The target was a bacterial thioesterase-like protein.

Target sequence: MTLPETHLTVKSEWIDHNGHMNVAFYVLAFDQATDQVYETWGLGLDYPDREQHSIFTIGMNVDYLSEAFQGDPLRVETQLIDMDHKRIHYLHSMYHATGNQLLARNECLCMNIDLATRRSASFPASVIALLNPVMTEHRQLAPPANVGRLLEIRKDSAAVK

Starting minibinder sequence: MSKVEKTDDGLELIFEEDGFKQRFIINARGITPEEFRKFLEALLEIAKRHKMPELVEFLEKLL

The two are predicted to dock like this:
Amino acid sequence: MTLPETHLTVKSEWIDHNGHMNVAFYVLAFDQATDQVYETWGLGLDYPDREQHSIFTIGMNVDYLSEAFQGDPLRVETQLIDMDHKRIHYLHSMYHATGNQLLARNECLCMNIDLATRRSASFPASVIALLNPVMTEHRQLAPPANVGRLLEIRKDSAAVK
Amino acid sequence: MSKVEKTDDGLELIFEEDGFKQRFIINARGITPEEFRKFLEALLEIAKRHKMPELVEFLEKLL
């Protein structure tokens, strides 16, 4: 079993004045990984039109751990950490593809929103059918270190304020 | 009724509309204040691309 992967190569236009990969591009690279997994989870760009729902980010961490340079081959791996009937919690880990040095991490907590009511709502059955196998598969992996301390799906809470 | 609270290494953004309340926890560690502005600009670009008008408005007020 392998996690979903997004592959990138650091381009010259992504380099800041210090010769390093611009911090903004780390975020944009993580967004590409999100787009890729969302397409397979039934949460892609057509989701609002298809289901009249939207997936909304309610929390994000980005940890910048090491620098990246022009020409570096990058690999972003995505792990679904947790989910419930209306939320997903996942982690993108960006590695230097040669030697597997961890460069950065992006942790996201997201909420499904019904666009008609503008309130949180359960995922449609079609989305649950796609997410459940992913969660079952990814649950087999050890939990990533230092994840979920500030971003977590709280169980048994009647209200989130 | 949105507001921003600075933390040690990030922001807590509270976005509130009638019938909808969201709390965004945004942390970016190991970067300078100028780099943090560029981080927020990247978030804005993402919000626009994903057609998230409430988040776009919020980020534009920060920038």
């Amino acid at each position: 079993m392998t996690l979903p992967e997004t592959h990138l190569t650091v381009k010259s236009e992504w380099i800041d004045h210090n010769g390093h990969m611009n911090v903004a591009f780390y975020v944009l690279a993580f967004d590409q990984a999100t787009d890729q997994v969302y397409e397979t989870w039934g949460l892609g760009l057509d989701y609002p039109d298809r289901e009249q729902h939207s997936i909304f980010t309610i929390g994000m961490n980005v940890d910048y751990l090491s620098e990246a340079f022009q020409g570096d081959p990058l690999r972003v791996e995505t792990q679904l950490i947790d989910m419930d009937h209306k939320r997903i919690h996942y982690l993108h880990s960006m590695y230097h593809a040669t030697g597997n040095q961890l460069l950065a991490r992006n942790e996201c907590l997201c909420m499904n929103i019904d666009l008609a009511t503008r309130r949180s709502a359960s995922f449609p059955a079609s989305v649950i059918a796609l997410l459940n196998p992913v969660m079952t598969e990814h649950r087999q992996l050890a939990p990533p270190a230092n994840v979920g301390r500030l971003l977590e799906i709280r169980k048994d809470s009647a209200a989130v304020k | 009724m949105s507001k921003v609270e600075k933390t040690d290494d990030g922001l807590e953004l509270i976005f509130e509309e009638d019938g909808f309340k969201q709390r965004f926890i945004i942390n970016a560690r190991g970067i300078t204040p100028e780099e943090f502005r560029k981080f927020l600009e990247a978030l804005l670009e993402i919000a626009k691309r994903h057609k998230m008008p409430e988040l776009v408005e919020f980020l534009e007020k920060l920038l």

All structures and binding outcomes were computed, and none was measured experimentally.

## Mutant 1: G19Q and F24K

The G19Q/F24K mutant showed poorer predicted binding than the starting design, which remained the parent sequence. Phe24, on the binder's third strand, had rested against target Phe56, Thr57 and Ile58, whereas binder Gly19 had made no consistent contact. The mutant could not be placed reliably on the target. A charge beside this largely nonpolar patch was a plausible cause, although the changes were not separated.

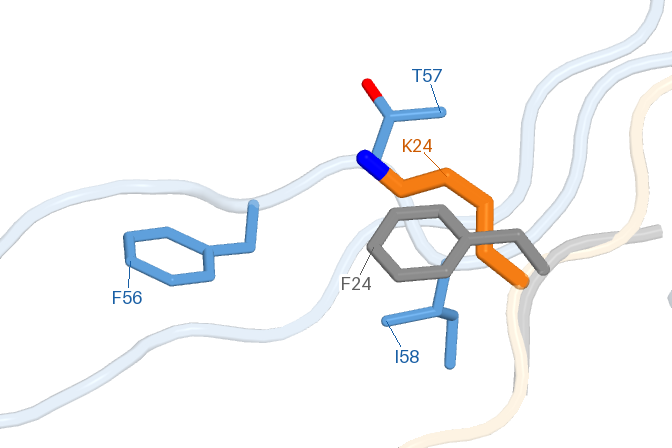
F24K near target Phe56, Thr57 and Ile58, with the old side chain in gray, the new one in orange and target residues in blue. The close-ups each come from a single predicted structure, whose polar contacts are dashed; the text goes by what most predictions agree on, which may be fewer bonds.

## Mutant 2: K38D

Predicted affinity for K38D was classed as improved, and the change entered the parent sequence. Both lysine and aspartate at this position in the binder's first helix only grazed target Asn22, Val23 and Ala24. Elsewhere, binder Ile25 gained a backbone hydrogen bond to target Ile58. A short, acidic side chain may have suited the site better, but the local contacts did not explain the gain.

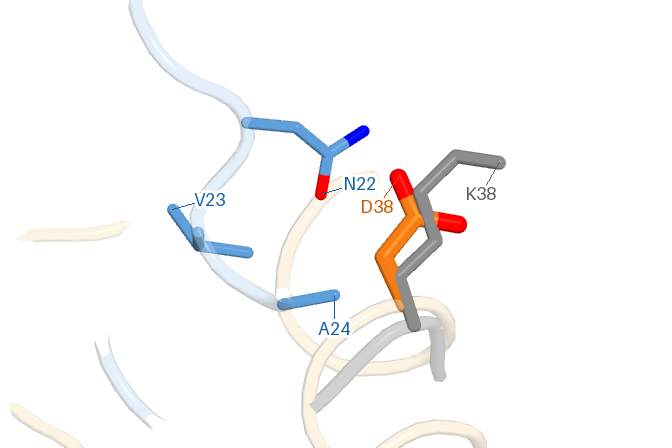
K38D beside target Asn22, Val23 and Ala24.

## Mutant 3: R29V and G30A

Under R29V and G30A, modelled affinity moved downward, and neither change was kept. Binder Arg29 had formed backbone hydrogen bonds with target Val62 and Tyr64 and a salt bridge with Asp63, despite lying near target Arg149. Binder Gly30 had only brushed target Tyr64. No dependable binding mode emerged for the mutant. Loss of the salt bridge or reduced loop flexibility could have been responsible.

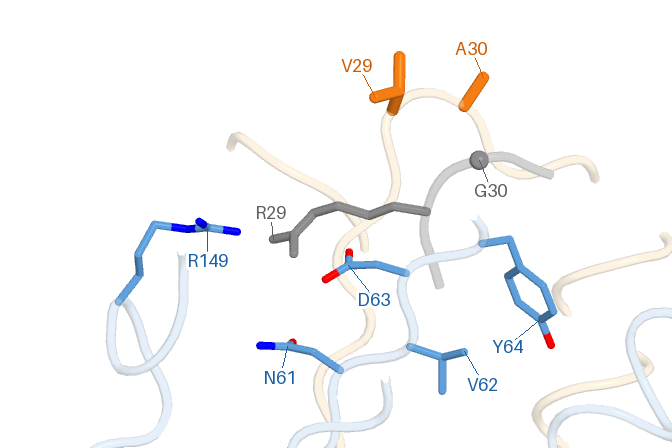
R29V and G30A overlaid on the parent pose, with target Asn61, Val62, Asp63, Tyr64 and Arg149.

## Mutant 4: F39L and K51Y

Following F39L and K51Y, the target was predicted to be bound far better than by the parent sequence. Binder Phe39 had contacted target Val27 and Val62, whereas the smaller Leu39 lay against Val23 and Ala24. In a binder loop, Lys51 had lacked a steady partner, but Tyr51 met target Pro48, Ser54 and Leu115, a mostly nonpolar surface suited to a ring.

The binder also shifted. Its Phe20 reached target Phe56 and Ile58, and its Gln22 hydrogen-bonded to the backbone of target Thr57, while some earlier strand contacts with target Ile58 and Met60 were lost. Both changes were carried forward, and neither could be credited alone.

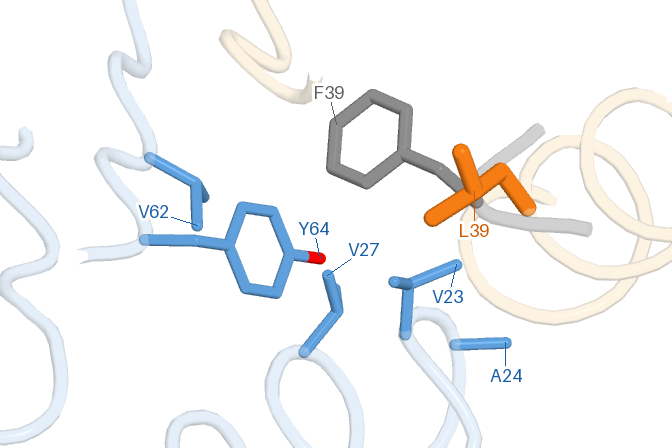
F39L among target Val23, Ala24, Val27, Val62 and Tyr64.

## Mutant 5: I25T, I46M and P53H

The combination of I25T, I46M and P53H came out about level with the parent sequence in predicted binding and was not adopted. Binder Thr25 kept the hydrogen bonds to target Met60 and Val62, as expected for bonds made through the backbone. Binder Met46 touched target Asp31 as isoleucine had, and position 53 still had no regular contact. A new backbone hydrogen bond from binder Asn27 to target Tyr64 brought no evident benefit.

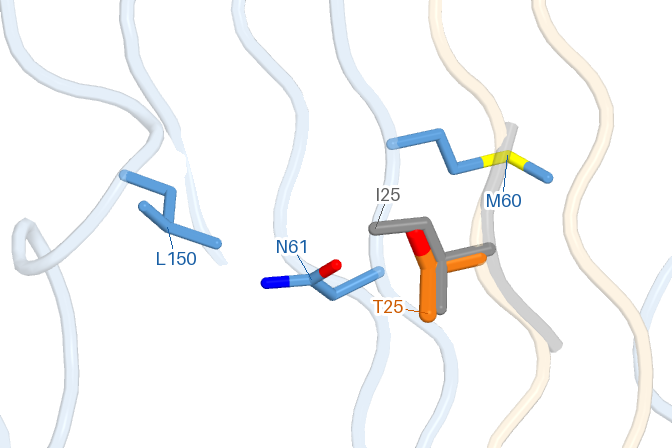
I25T near target Met60, Asn61 and Leu150.

## Mutant 6: F24Y and L39F

What F24Y and L39F produced was far weaker predicted binding, so the parent sequence stood. With an added hydroxyl, binder residue 24 kept target Thr57 but lost Met60. The restored binder Phe39 left target Val23 and Ala24 for Val27, Met60 and Val62. The binder moved, separating its Phe20 from target Ile58 and its Ile26 from target Val62 and Tyr64. The two larger side chains may have competed for room around target Met60.

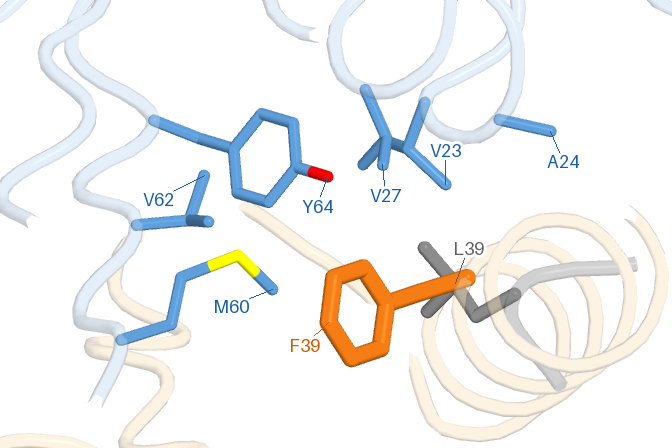
L39F among target Val23, Ala24, Val27, Met60, Val62 and Tyr64.

## Mutant 7: I25T, R49K and P53H

The I25T/R49K/P53H mutant showed better predicted binding and became the parent sequence. Binder Lys49 preserved arginine's salt bridges to target Asp31 and Asp35 and added packing against Asp35 and Leu45. Binder Thr25 kept its backbone pairing, and His53 came into light contact with target Arg118. The backbone of binder Tyr51 gained a hydrogen bond to that arginine, and binder Met52 reached target Thr57. Binder Glu45 and His50 lost their respective interactions with target Leu28 and Asp31. Comparison with mutant 5 suggested R49K as the useful change, although that mutant had also carried I46M.

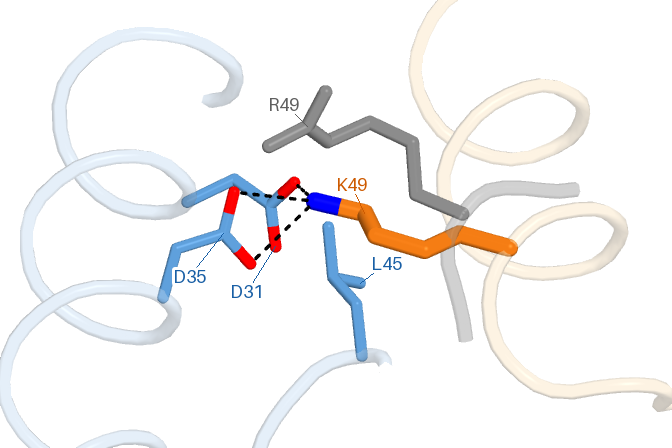
R49K beside target Asp31, Asp35 and Leu45.

## Mutant 8: R23Y, F24I and I46K

Computed affinity for R23Y, F24I and I46K was severely compromised, and the changes were dropped. Binder Tyr23 retained the backbone hydrogen bonds to target Ile58 and Met60. Binder Ile24 still touched target Met60 but, unlike phenylalanine, missed Thr57. Binder Lys46 stayed against target Asp31 and added a salt bridge to it. Losing the aromatic ring or partly burying a charge may have outweighed that ion pair.

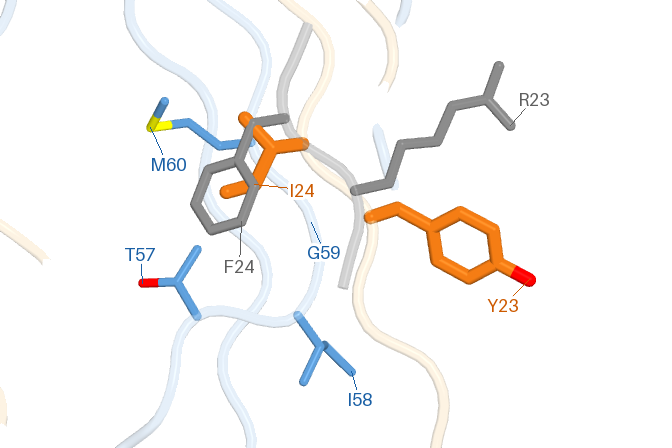
R23Y and F24I along target Thr57, Ile58, Gly59 and Met60.

## Mutant 9: Q22L, I26L and I46M

Under Q22L, I26L and I46M, predicted affinity fell sharply, and the parent sequence was retained. Binder Leu22 still contacted target Ile58 but had no amide to hydrogen-bond with the Thr57 backbone. Binder Leu26 kept target Val62 and lost Tyr64, while binder Met46 reached target Val27 as well as Asp31. Packing also disappeared between binder Phe20, Lys49 and Met52 and target Ile58, Asp35 and Thr57, respectively, suggesting a wider loosening of the interface.

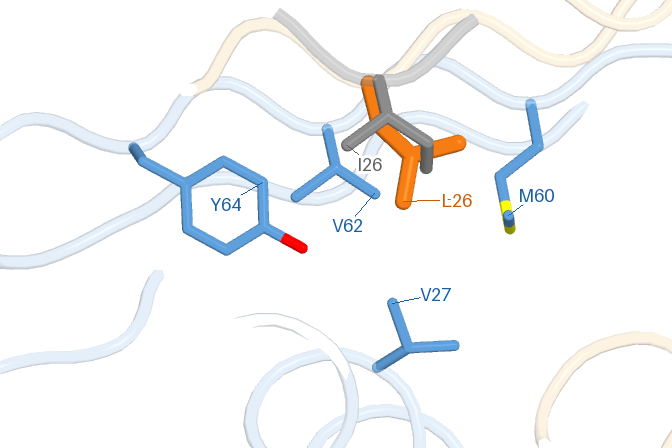
I26L near target Val27, Met60, Val62 and Tyr64.

## Mutant 10: F24M and A28Y

Following F24M and A28Y, the target was expected to be bound far worse than by the parent sequence, and both were discarded. Binder Phe24 had lain against target Thr57 and Met60, and binder Ala28 against target Tyr64. The mutant's placement was too uncertain to assign new contacts. Flexible methionine may have replaced the flat ring poorly, or tyrosine may have been too bulky for the alanine site.

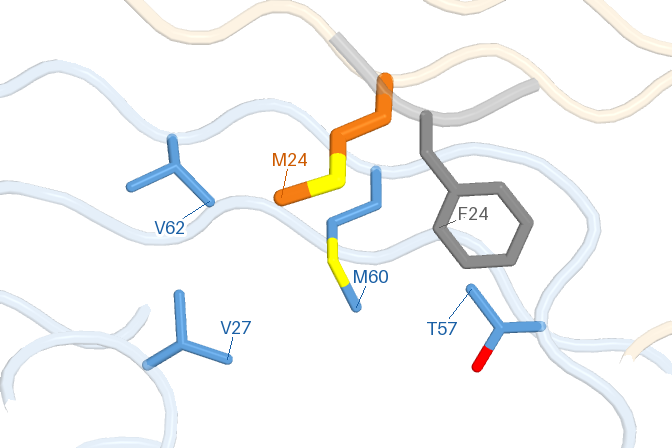
F24M near target Val27, Thr57, Met60 and Val62.

## Mutant 11: A42R

A42R came out far behind the parent sequence in predicted binding and was not kept. Binder Ala42 had fitted against Val27 and Leu28 on a target helix. Arginine touched these and Ala24, and binder Leu39 gained contact with target Val27. However, binder Phe20 lost target Ile58 and Ile113, and binder Gln22 lost its hydrogen bond to target Thr57. A long, charged side chain between the helices probably disturbed the fit farther along the interface.

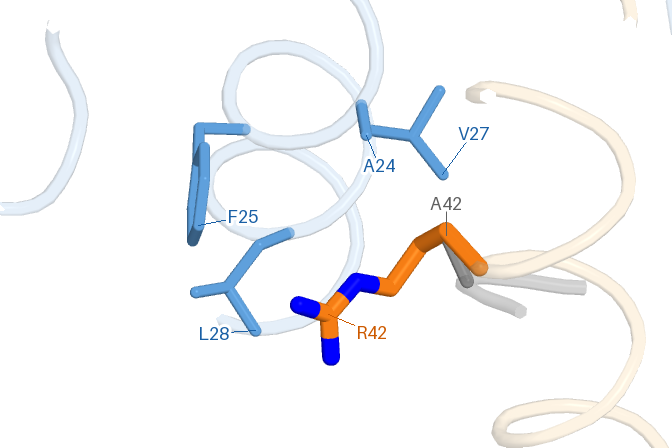
A42R facing target Ala24, Phe25, Val27 and Leu28.

## Mutant 12: E17Q and I26L

E17Q and I26L produced essentially unaltered binding in the prediction and were not adopted. Binder residue 17 had no stable contact in either form. Binder Leu26 kept target Val62 and Tyr64 and added Met60. Binder Glu35 gained a hydrogen bond to the backbone of target Val23, while binder Ala42 and Lys49 lost some packing. Leucine thus appeared tolerable at position 26, which made Q22L the likelier, though unproven, cause of the decline in mutant 9.

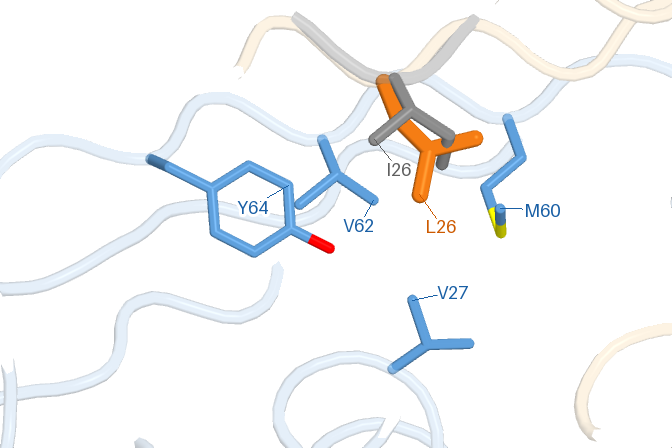
I26L beside target Val27, Met60, Val62 and Tyr64.

## Mutant 13: Y51W

The Y51W mutant showed roughly unchanged predicted binding, so the parent sequence kept tyrosine. Tryptophan covered target Pro48 and Leu115 as tyrosine had, although the hydrogen bond from its backbone to target Arg118 was absent. This nonpolar patch appeared to accept either aromatic ring.

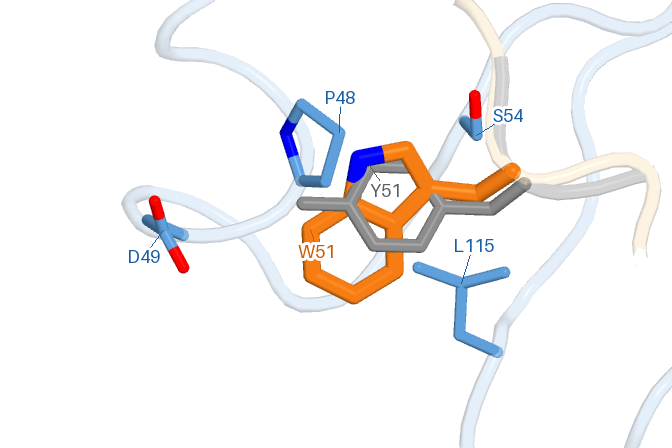
Y51W near target Pro48, Asp49, Ser54 and Leu115.

## Mutant 14: F20Y

Modelled affinity for F20Y was classed as heavily compromised, and the change was rejected. Binder Phe20 had nestled among target Phe56, Ile58 and Ile113, whereas tyrosine lay against Arg118 instead. The strand pairing also rearranged: binder Gln22 and Arg23 lost their hydrogen bonds, and binder Thr25 and Asn27 paired with target Ile58 and Met60, respectively. The hydrophobic site apparently could not accommodate the added hydroxyl.

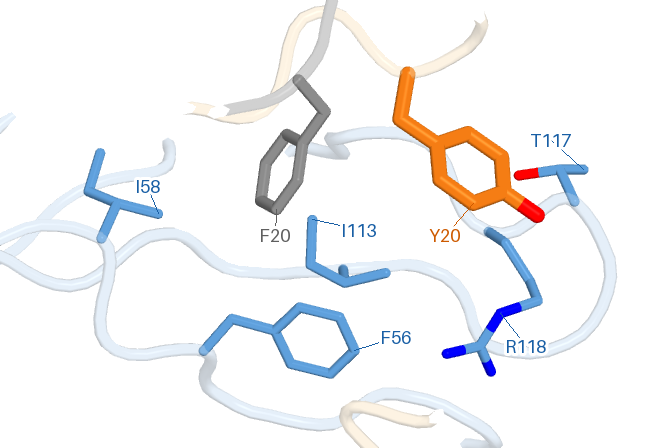
F20Y with target Phe56, Ile58, Ile113, Thr117 and Arg118.

## Mutant 15: F20E

Under F20E, computed affinity moved steeply downward, and phenylalanine was retained. Glutamate gave up the contacts with target Phe56, Ile58 and Ile113 and found no lasting replacement. The binder changed position, its Gln22 losing target Thr57 and Ile58 and its Arg23 no longer pairing with Ile58. New contacts through binder Phe24, Ile26 and Asn27 did not compensate. As with tyrosine, a polar group seemed unable to anchor this end of the strand.

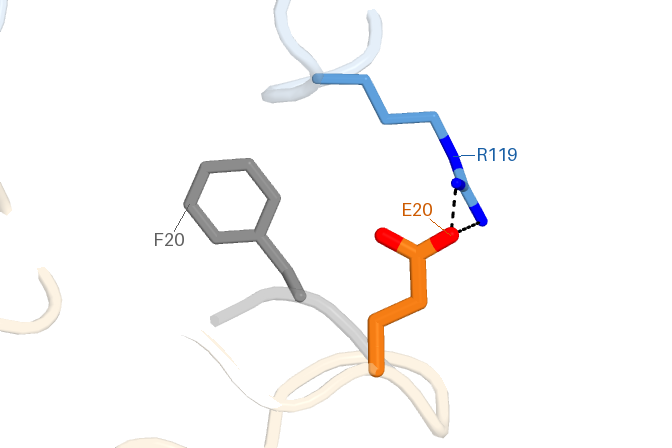
F20E near target Arg119, with the parent binder overlaid on the new pose.

## Mutant 16: H53E

Following H53E, the target was predicted to be bound about as well as by the parent sequence, which kept histidine. Both residues, in the binder's second helix, only skimmed target Arg118. Glutamate formed no salt bridge despite its complementary charge, consistent with a peripheral position.

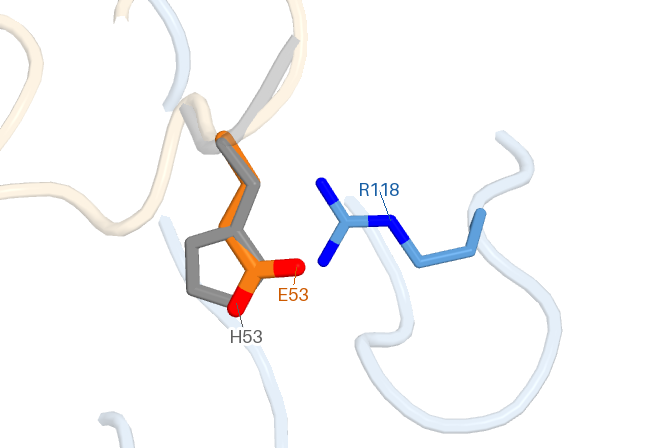
H53E beside target Arg118.

## Final design and interface preferences

The best design was mutant 7, which carried I25T, K38D, F39L, R49K, K51Y and P53H. Its predicted binding was far better than that of the starting design, and its interface was modelled with confidence.

Final sequence: MSKVEKTDDGLELIFEEDGFKQRFTINARGITPEEFRDLLEALLEIAKKHYMHELVEFLEKLL

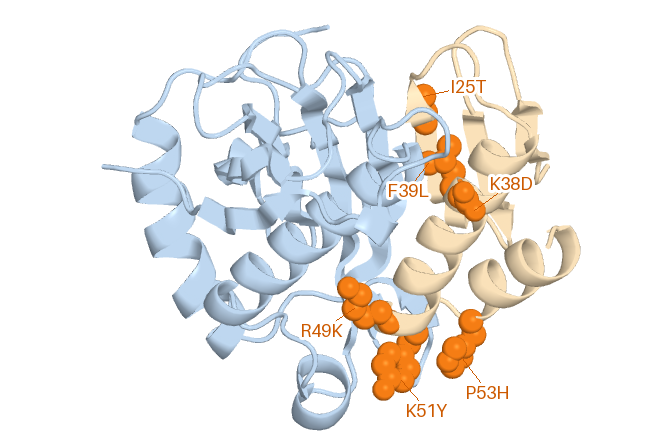
The final complex, with the target in pale blue, the binder in pale orange and side chains differing from the start as orange spheres.

The predictions favored a binder strand whose residues 23, 25 and 27 paired through the backbone with target Ile58, Met60, Val62 and Tyr64. Along that strand they favored phenylalanine at 20 for the hydrophobic patch of target Phe56, Ile58 and Ile113, probably a hydrogen-bonding glutamine at 22, and isoleucine or leucine at 26. Every mutant lacking binder Phe24 fared worse, although each carried other changes.

On the binder's first helix, the predictions favored aspartate at 38, which hydrogen-bonded to target Asn22 in the final model, a small residue at 42 against target Val27 and Leu28, and a positive residue at 49, probably lysine, for target Asp31 and Asp35. Binder Leu39 and Tyr51 were favored as a pair, with tryptophan serving about equally against target Pro48 and Leu115. Binder position 53 was tolerant. The clearest features to avoid were a hydroxyl or negative charge at binder position 20 and a long, charged side chain at 42.